# Shaping a minibinder against a YbeD family protein

The target is a YbeD family protein from Aliamphritea.

Target sequence: MSEQEAPKIEFPCADYPVKILGRSAPDYKEFVLDVVRKYDPALDVSKVVEQPSKKGNFTAIRIKMTAASAEALEAMHKEFMASGRVQMVM

Starting minibinder: SILSFKEAIKFLAKAIRKGENAVAYFEYDGKEYQVIFFPSGKKPTLMIKDIDDDEKDHEKEIKILKKIERKIYKELKKLLQ

Predicted starting complex, target first:
Amino acid sequence: MSEQEAPKIEFPCADYPVKILGRSAPDYKEFVLDVVRKYDPALDVSKVVEQPSKKGNFTAIRIKMTAASAEALEAMHKEFMASGRVQMVM
Amino acid sequence: SILSFKEAIKFLAKAIRKGENAVAYFEYDGKEYQVIFFPSGKKPTLMIKDIDDDEKDHEKEIKILKKIERKIYKELKKLLQ
Repeated sequence: MSEQEAPKIEFPCADYPVKILGRSAPDYKEFVLDVVRKYDPALDVSKVVEQPSKKGNFTAIRIKMTAASAEALEAMHKEFMASGRVQMVM
Repeated sequence: SILSFKEAIKFLAKAIRKGENAVAYFEYDGKEYQVIFFPSGKKPTLMIKDIDDDEKDHEKEIKILKKIERKIYKELKKLLQ
């Protein structure tokens, strides 16, 4: 295959890993999960990992979601960024 | 395969011209990154992560990734004028 071909993500994509990084707050995990469930109502909460930073100012929430489409991922990303609570979606 | 930063920009620019989502893997300052591109609106959405994903200092992680994201947007803007 040519290196010039752009690879694509195939959808739906099961167990798609996402990391949502933002400022630590008592309700941060709950906030993140509330958003993710709009795009994956069957989210497996047993796979959710919460990782505060060394200094405690930031927290990463790691999830595994079924990503229904590119449009759904983009909409979720935009919702997180629009909240003002999320610094990066990865 | 892992692209140079410049090659990744060219790859993303091609995806923008086609209106297609894309993923690219590239090297920047001795580390490897994945960028996922969504061609929507006037400003495409980018999701960027360190492939190793081993940084526990989230302040540092945010600073580095935001710097790379801004450079990608800057270079894409130049190519697509």

All structures and outcomes here are computed predictions, not laboratory measurements.

## Trial 1: Lys49Ala/Lys56Glu

The binder's Lys49, in strand 3, rested against target Met90, while its loop residue Lys56 grazed target Ser53 and Lys54. In the model, Lys49Ala/Lys56Glu appeared to weaken binding. Both replacements kept those contacts, but binder Glu59 lost a hydrogen bond to target Asn57, a possible contributor. The starting sequence remained the working design.

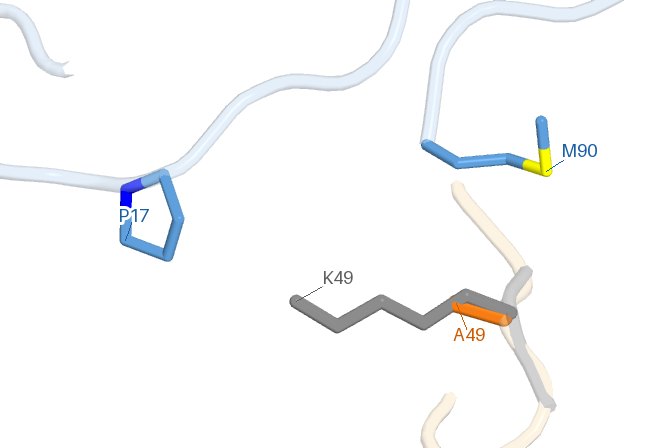
Lys49Ala near target Pro17 and Met90, with the old side chain gray, the new one orange and target residues blue. Throughout, dashed lines are the polar contacts of just the one model drawn; some don't hold up in repeat predictions, and the text doesn't count them.

## Trial 2: Asn21Met/Glu59Arg

The binder's loop residue Asn21 touched target Ala70; Glu59, in helix 2, hydrogen-bonded to target Asn57 and lay against target Phe58. Asn21Met/Glu59Arg yielded a binder predicted to grip more firmly, and it became the working design.

Met21 reached target Ile9 and Phe11 as well as Ala70, and binder Tyr25 gained target Pro7, although a salt bridge to target Lys8 and another Ile9 contact disappeared. Arg59 kept its packing but traded the hydrogen bond for a like-charged neighbor, target Arg23. Methionine's nonpolar reach seemed the likelier benefit, though neither edit was isolated.

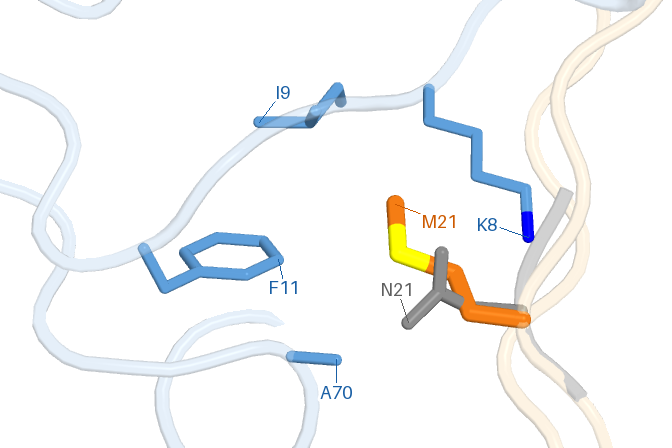
Asn21Met with target Lys8, Ile9, Phe11 and Ala70.

## Trial 3: Phe38Val/Asp53Gln

The binder's Phe38, in strand 2, covered target Ala70, Leu73 and Glu74, and its loop residue Asp53 formed salt bridges with target Lys19 and Arg62. Phe38Val/Asp53Gln severely impaired predicted binding and was discarded. No reliable complex emerged, so contacts could not be read; losing either the ring or the charge might have been responsible.

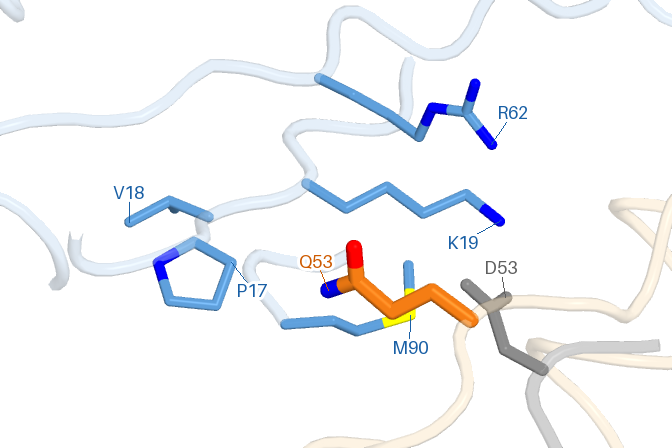
Asp53Gln with target Lys19, Arg62 and Met90.

## Trial 4: Met47Ile/Leu65Ile

The binder's Met47, in strand 3, met target His77, Val89 and Met90; Leu65, in helix 2, met target Met88 and Met90. Met47Ile/Leu65Ile was expected to come out about level with the working design, which was retained. The isoleucines kept all those partners except Val89, suggesting that these nonpolar sites tolerated some change of shape.

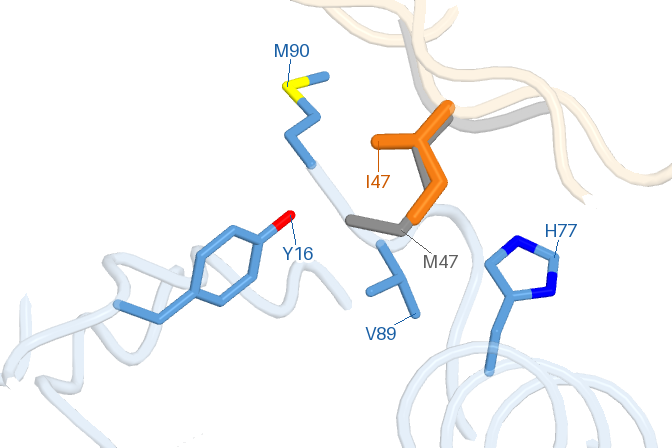
Met47Ile with target His77, Val89 and Met90.

## Trial 5: Met47Asp/Lys66Gln

The binder's Met47 was replaced again, along with Lys66 of helix 2, which touched target Met88 and hydrogen-bonded to the backbone of target Gln87. Met47Asp/Lys66Gln fell far below the working design in predicted standing and was dropped. Gln66 preserved both interactions, whereas Asp47 retained only target Met90. A short, charged side chain probably suited this largely nonpolar patch poorly.

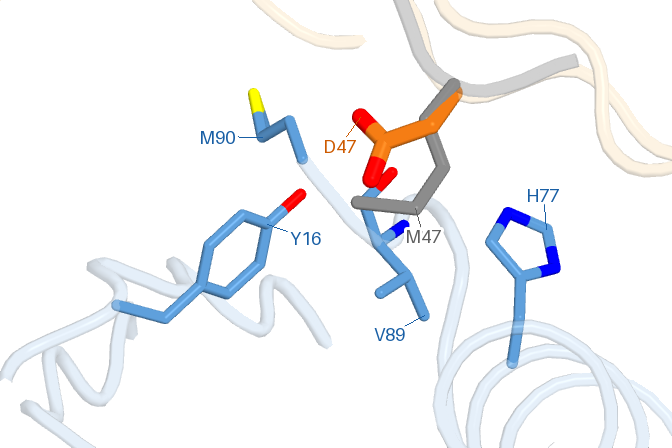
Met47Asp with target His77, Val89 and Met90.

## Trial 6: Phe11Lys/Glu69Leu

The binder's Phe11, in helix 1, leaned on target Ala6; Glu69, in helix 2, had no lasting target contact. With Phe11Lys/Glu69Leu, predicted binding was comparable, and the working design stood. Lys11 only brushed target Ala6, and Leu69 target Met88, so both positions seemed peripheral.

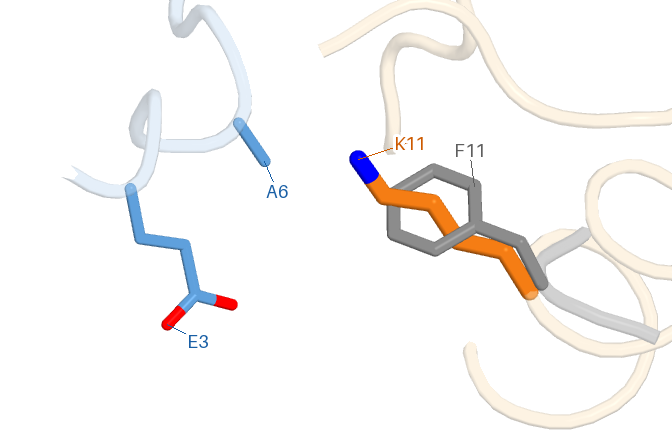
Phe11Lys with target Glu3 and Ala6.

## Trial 7: Ser40Asn/Arg59Glu

The binder's loop residue Ser40 hydrogen-bonded to target Glu74, while Arg59 lay on target Phe58 near target Arg23. In the model, Ser40Asn/Arg59Glu left binding little changed and was not adopted. Asn40 kept the bond and added backbone hydrogen bonds to target Glu74 and Lys78; Glu59 kept its packing without the charge repulsion. Why these apparent gains brought nothing was unclear.

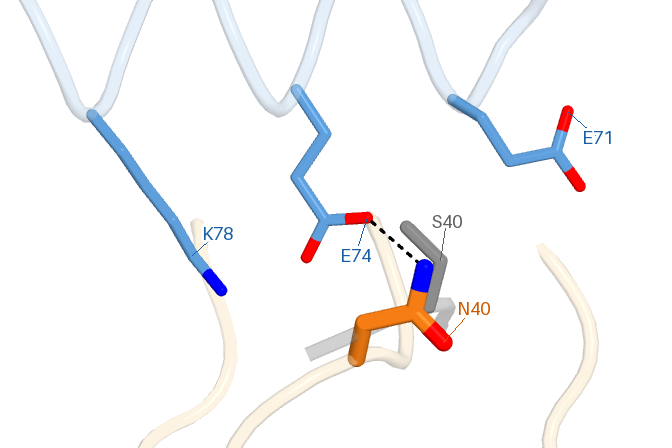
Ser40Asn with target Glu71, Glu74 and Lys78.

## Trial 8: Leu3Tyr/Asp53Trp

The binder's Leu3, in a loop, made no steady target contact, and Asp53 paired with target Lys19 and Arg62. Leu3Tyr/Asp53Trp gave a far looser predicted grip and was rejected. Tyr3 reached target Ala6, and Trp53 lay against Lys19 with a backbone hydrogen bond to Arg62. These and other new contacts apparently could not replace the salt bridges.

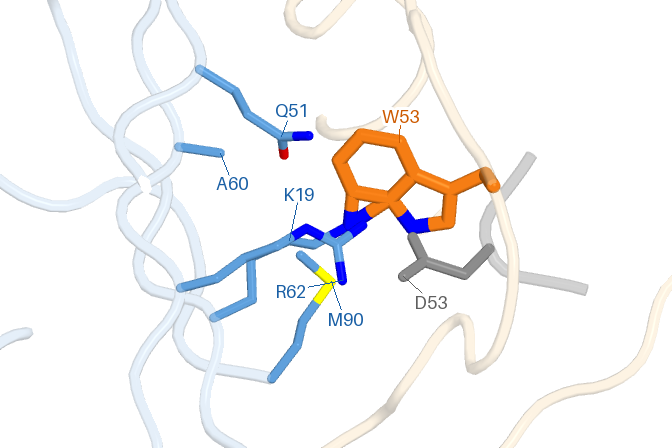
Asp53Trp with target Lys19, Gln51 and Arg62.

## Trial 9: Lys14Ala/Lys56Leu

Neither the binder's Lys14, in helix 1, nor its Lys56 consistently touched the target. Lys14Ala/Lys56Leu had essentially no effect on predicted binding and was not kept. Neither replacement engaged the target, which probably explained the indifference.

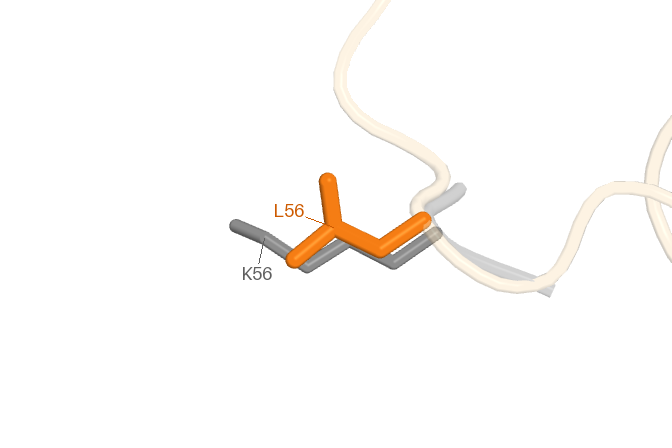
Lys56Leu, with no target residue close enough to draw.

## Trial 10: Met47Arg/His58Tyr

The binder's His58, in helix 2, nestled among target Leu21, Ser53, Phe58 and Thr59 and hydrogen-bonded to the backbone of target Gln51. Met47 lay on target His77, Val89 and Met90. Met47Arg/His58Tyr was expected to finish far behind the working design and was set aside.

Arg47 bonded to the backbone of target Leu73 but lost Met90. Tyr58 gained target Pro52 and Ala60 while losing Thr59 and the Gln51 bond. Charge at binder position 47 was again suspect, though the tyrosine could have contributed.

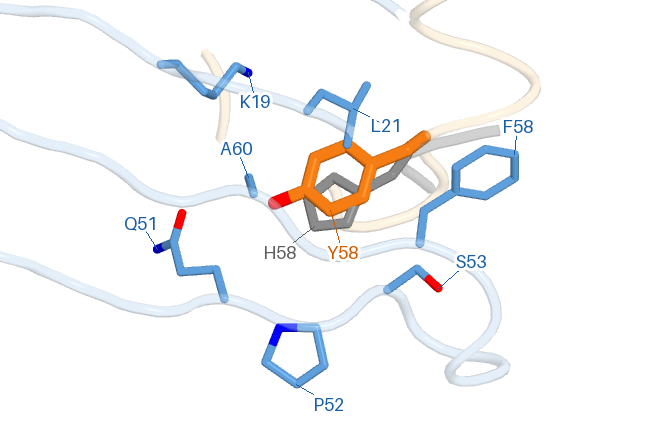
His58Tyr with target Leu21, Pro52, Ser53, Phe58 and Ala60.

## Trial 11: Val23Tyr/Phe38Tyr

The binder's Val23, in strand 1, touched target Pro7 and Ile9, and Phe38 covered target Ala70, Leu73 and Glu74. Val23Tyr/Phe38Tyr stood far below the working design in the predictions and was abandoned. Tyr23 kept its partners, but binder Tyr25 lost Pro7; Tyr38 hydrogen-bonded to target Tyr16 but lost Ala70. Either larger side chain may have disturbed a close fit.

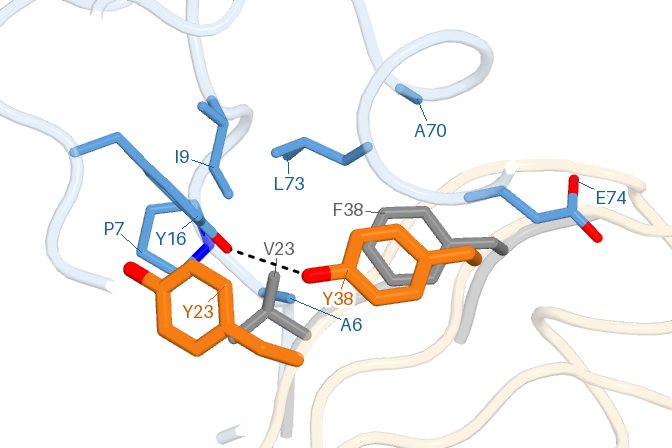
Phe38Tyr and Val23Tyr with target Pro7, Ile9, Tyr16, Ala70, Leu73 and Glu74.

## Trial 12: Asp53Gln/Ile62Gln

The binder's Ile62, in helix 2, sat against target Leu21, Phe58 and Gln87, while Asp53 bridged target Lys19 and Arg62. With Asp53Gln/Ile62Gln, predicted binding was much poorer, and neither edit was kept. Gln53 managed only a hydrogen bond to target Arg62. Gln62 touched target Leu21 and Met88, but both it and binder His58 lost target Phe58. Weaker charge pairing and looser nonpolar packing were both plausible causes.

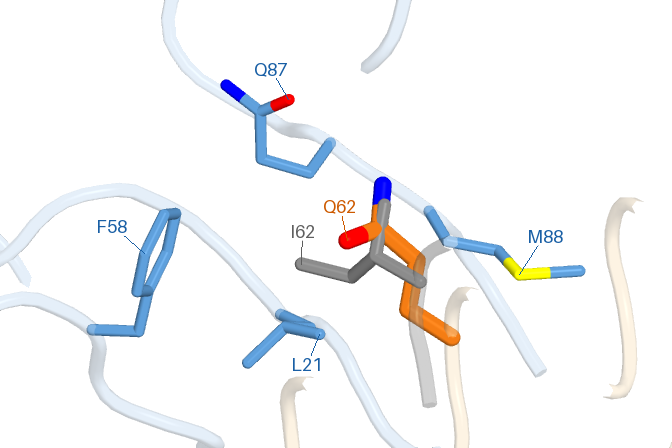
Ile62Gln with target Leu21, Phe58, Gln87 and Met88.

## Trial 13: Met21Leu/Lys66Leu

The binder's Met21 spanned target Ile9, Phe11 and Ala70, and Lys66 bonded to the backbone of target Gln87. In the model, Met21Leu/Lys66Leu appeared to weaken binding, so the working design stayed. Leu21 reached only Ala70, as asparagine had, suggesting that length mattered there. Leu66 still touched target Met88 but lost the hydrogen bond, another possible cost.

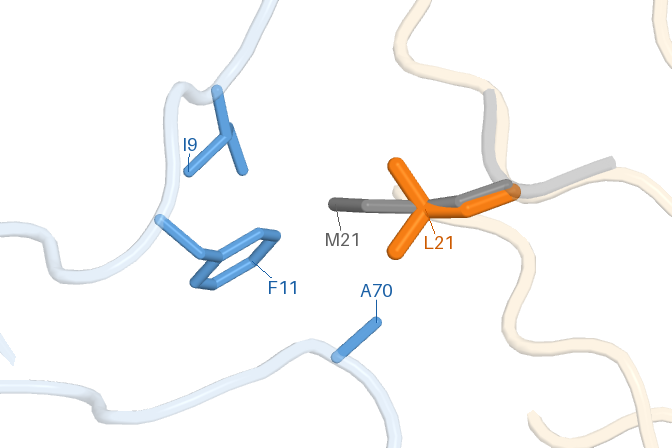
Met21Leu with target Ile9, Phe11 and Ala70.

## Trial 14: Lys49Ile/His58Gln

The binder's Lys49 rested on target Met90, and His58 sat among target Leu21, Ser53, Phe58 and Thr59. Lys49Ile/His58Gln yielded a far weaker predicted grip and was discarded. The model could not place this binder with confidence, leaving open whether the missing ring or the missing lysine mattered more.

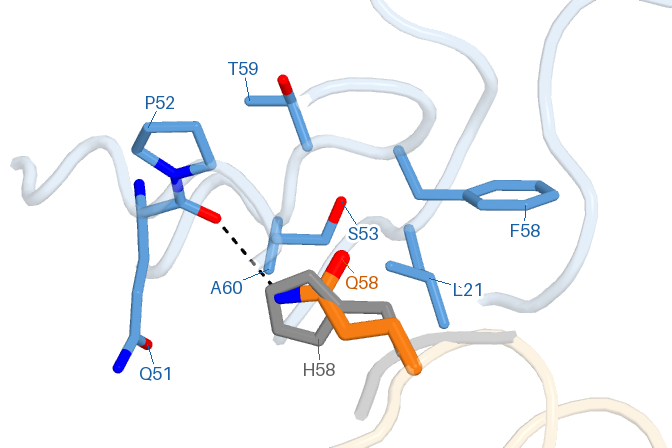
His58Gln with target Leu21, Gln51, Ser53, Phe58 and Thr59.

## Trial 15: His58Tyr/Glu61Leu

The binder's His58 was replaced together with Glu61 of the same helix, which formed a salt bridge with target Lys19 and touched target Leu21 and Met90. His58Tyr/Glu61Leu improved predicted binding and became the working design.

Tyr58 kept histidine's packing partners, added target Pro52 and Ala60, and hydrogen-bonded to target Gln51. Binder Lys56 gained a backbone hydrogen bond with target Lys54, while Leu61 retained only Met90. The larger ring plausibly filled its site better, although leucine may also have helped. The result pointed to Arg47 as the main liability in trial 10.

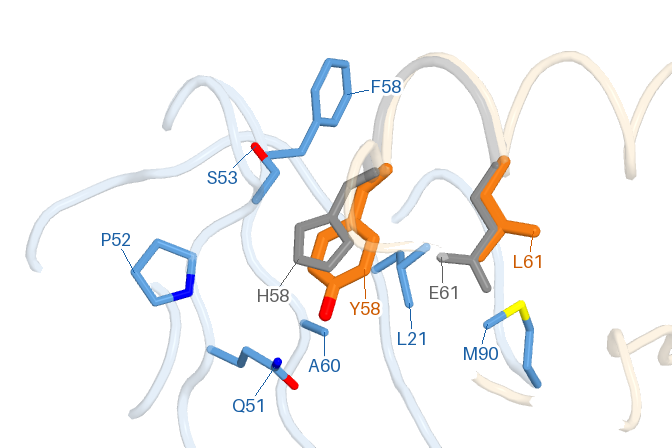
His58Tyr and Glu61Leu with target Leu21, Gln51, Pro52, Phe58, Ala60 and Met90.

## Trial 16: Phe38Tyr/Ile48Val

The binder's Phe38 covered target Ala70, Leu73 and Glu74, whereas Ile48, in strand 3, skimmed target Val89 and Met90. Phe38Tyr/Ile48Val was expected to trail the working design by a wide margin and was dropped. Val48 stayed marginal, Tyr38 again lost Ala70, and binder Met47 lost target His77. Two setbacks sharing Tyr38 suggested that its hydroxyl fitted poorly.

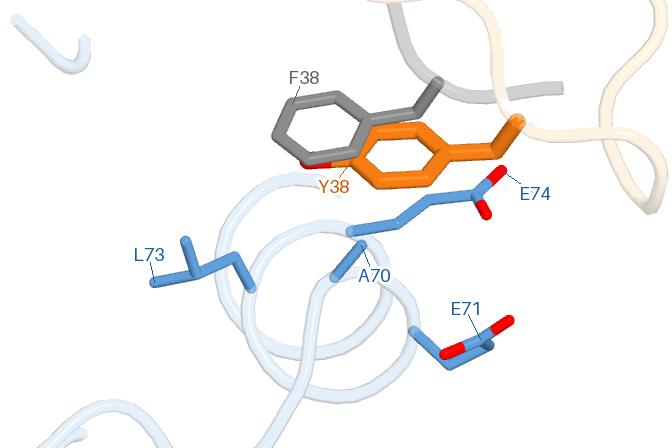
Phe38Tyr with target Ala70, Leu73 and Glu74.

## Trial 17: Asp50Pro/Arg59Glu

The binder's Asp50, in strand 3, grazed target Met90, and Arg59 lay on target Phe58 near target Arg23. Asp50Pro/Arg59Glu roughly matched the working design in predicted standing and was not adopted. Pro50 settled against Met90, and Glu59 kept its packing. Reversing this charge had twice made little apparent difference, further implicating Met21 in trial 2's gain.

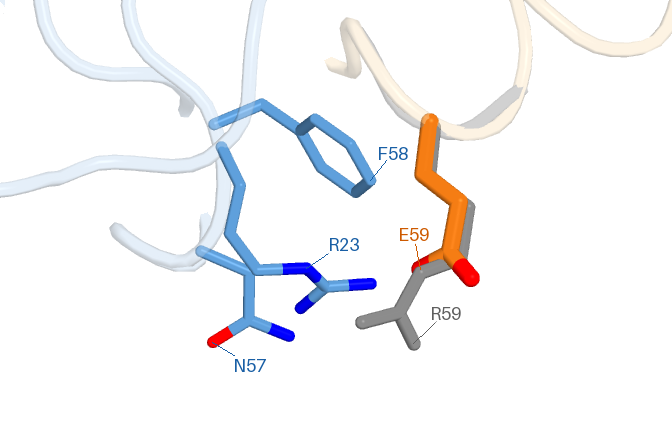
Arg59Glu with target Arg23, Asn57 and Phe58.

## What the target wants from a binder

The best design, from trial 15, carried Asn21Met/His58Tyr/Glu59Arg/Glu61Leu. It had a confidently modelled interface and was predicted to bind far better than the start.

Final sequence: SILSFKEAIKFLAKAIRKGEMAVAYFEYDGKEYQVIFFPSGKKPTLMIKDIDDDEKDYRKLIKILKKIERKIYKELKKLLQ

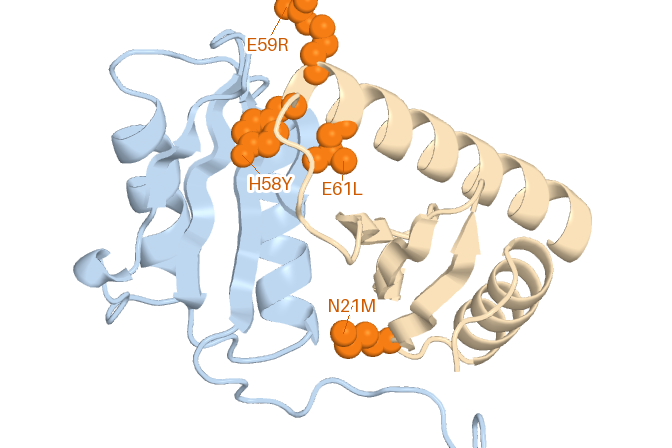
The final complex, with the target pale blue, the binder pale orange and side chains that differ from the start as orange spheres.

The predictions favored broad nonpolar packing with one firm charge pairing, though the paired edits make each assignment an inference. On the binder, they favored a long, flexible methionine at 21 to reach target Ile9 and Phe11, phenylalanine at 38 over target Ala70 and Leu73, and methionine or isoleucine at 47 against target His77 and Met90. Along helix 2, they favored tyrosine at 58, accompanied by leucine at 61, and aliphatic side chains at 62 and 65 facing target Leu21, Phe58, Met88 and Met90.

Among polar contacts, they favored binder Asp53 opposite target Lys19 and Arg62, while binder Ser40 and Thr45 supplied hydrogen bonds to target Glu74. Binder positions 11, 14, 59 and 69 appeared permissive. The changes to avoid, by these predictions, were charge at 47, a smaller or hydroxylated side chain at 38, loss of the acid at 53 and, less certainly, glutamine at 58 or 62 or replacement of Lys49.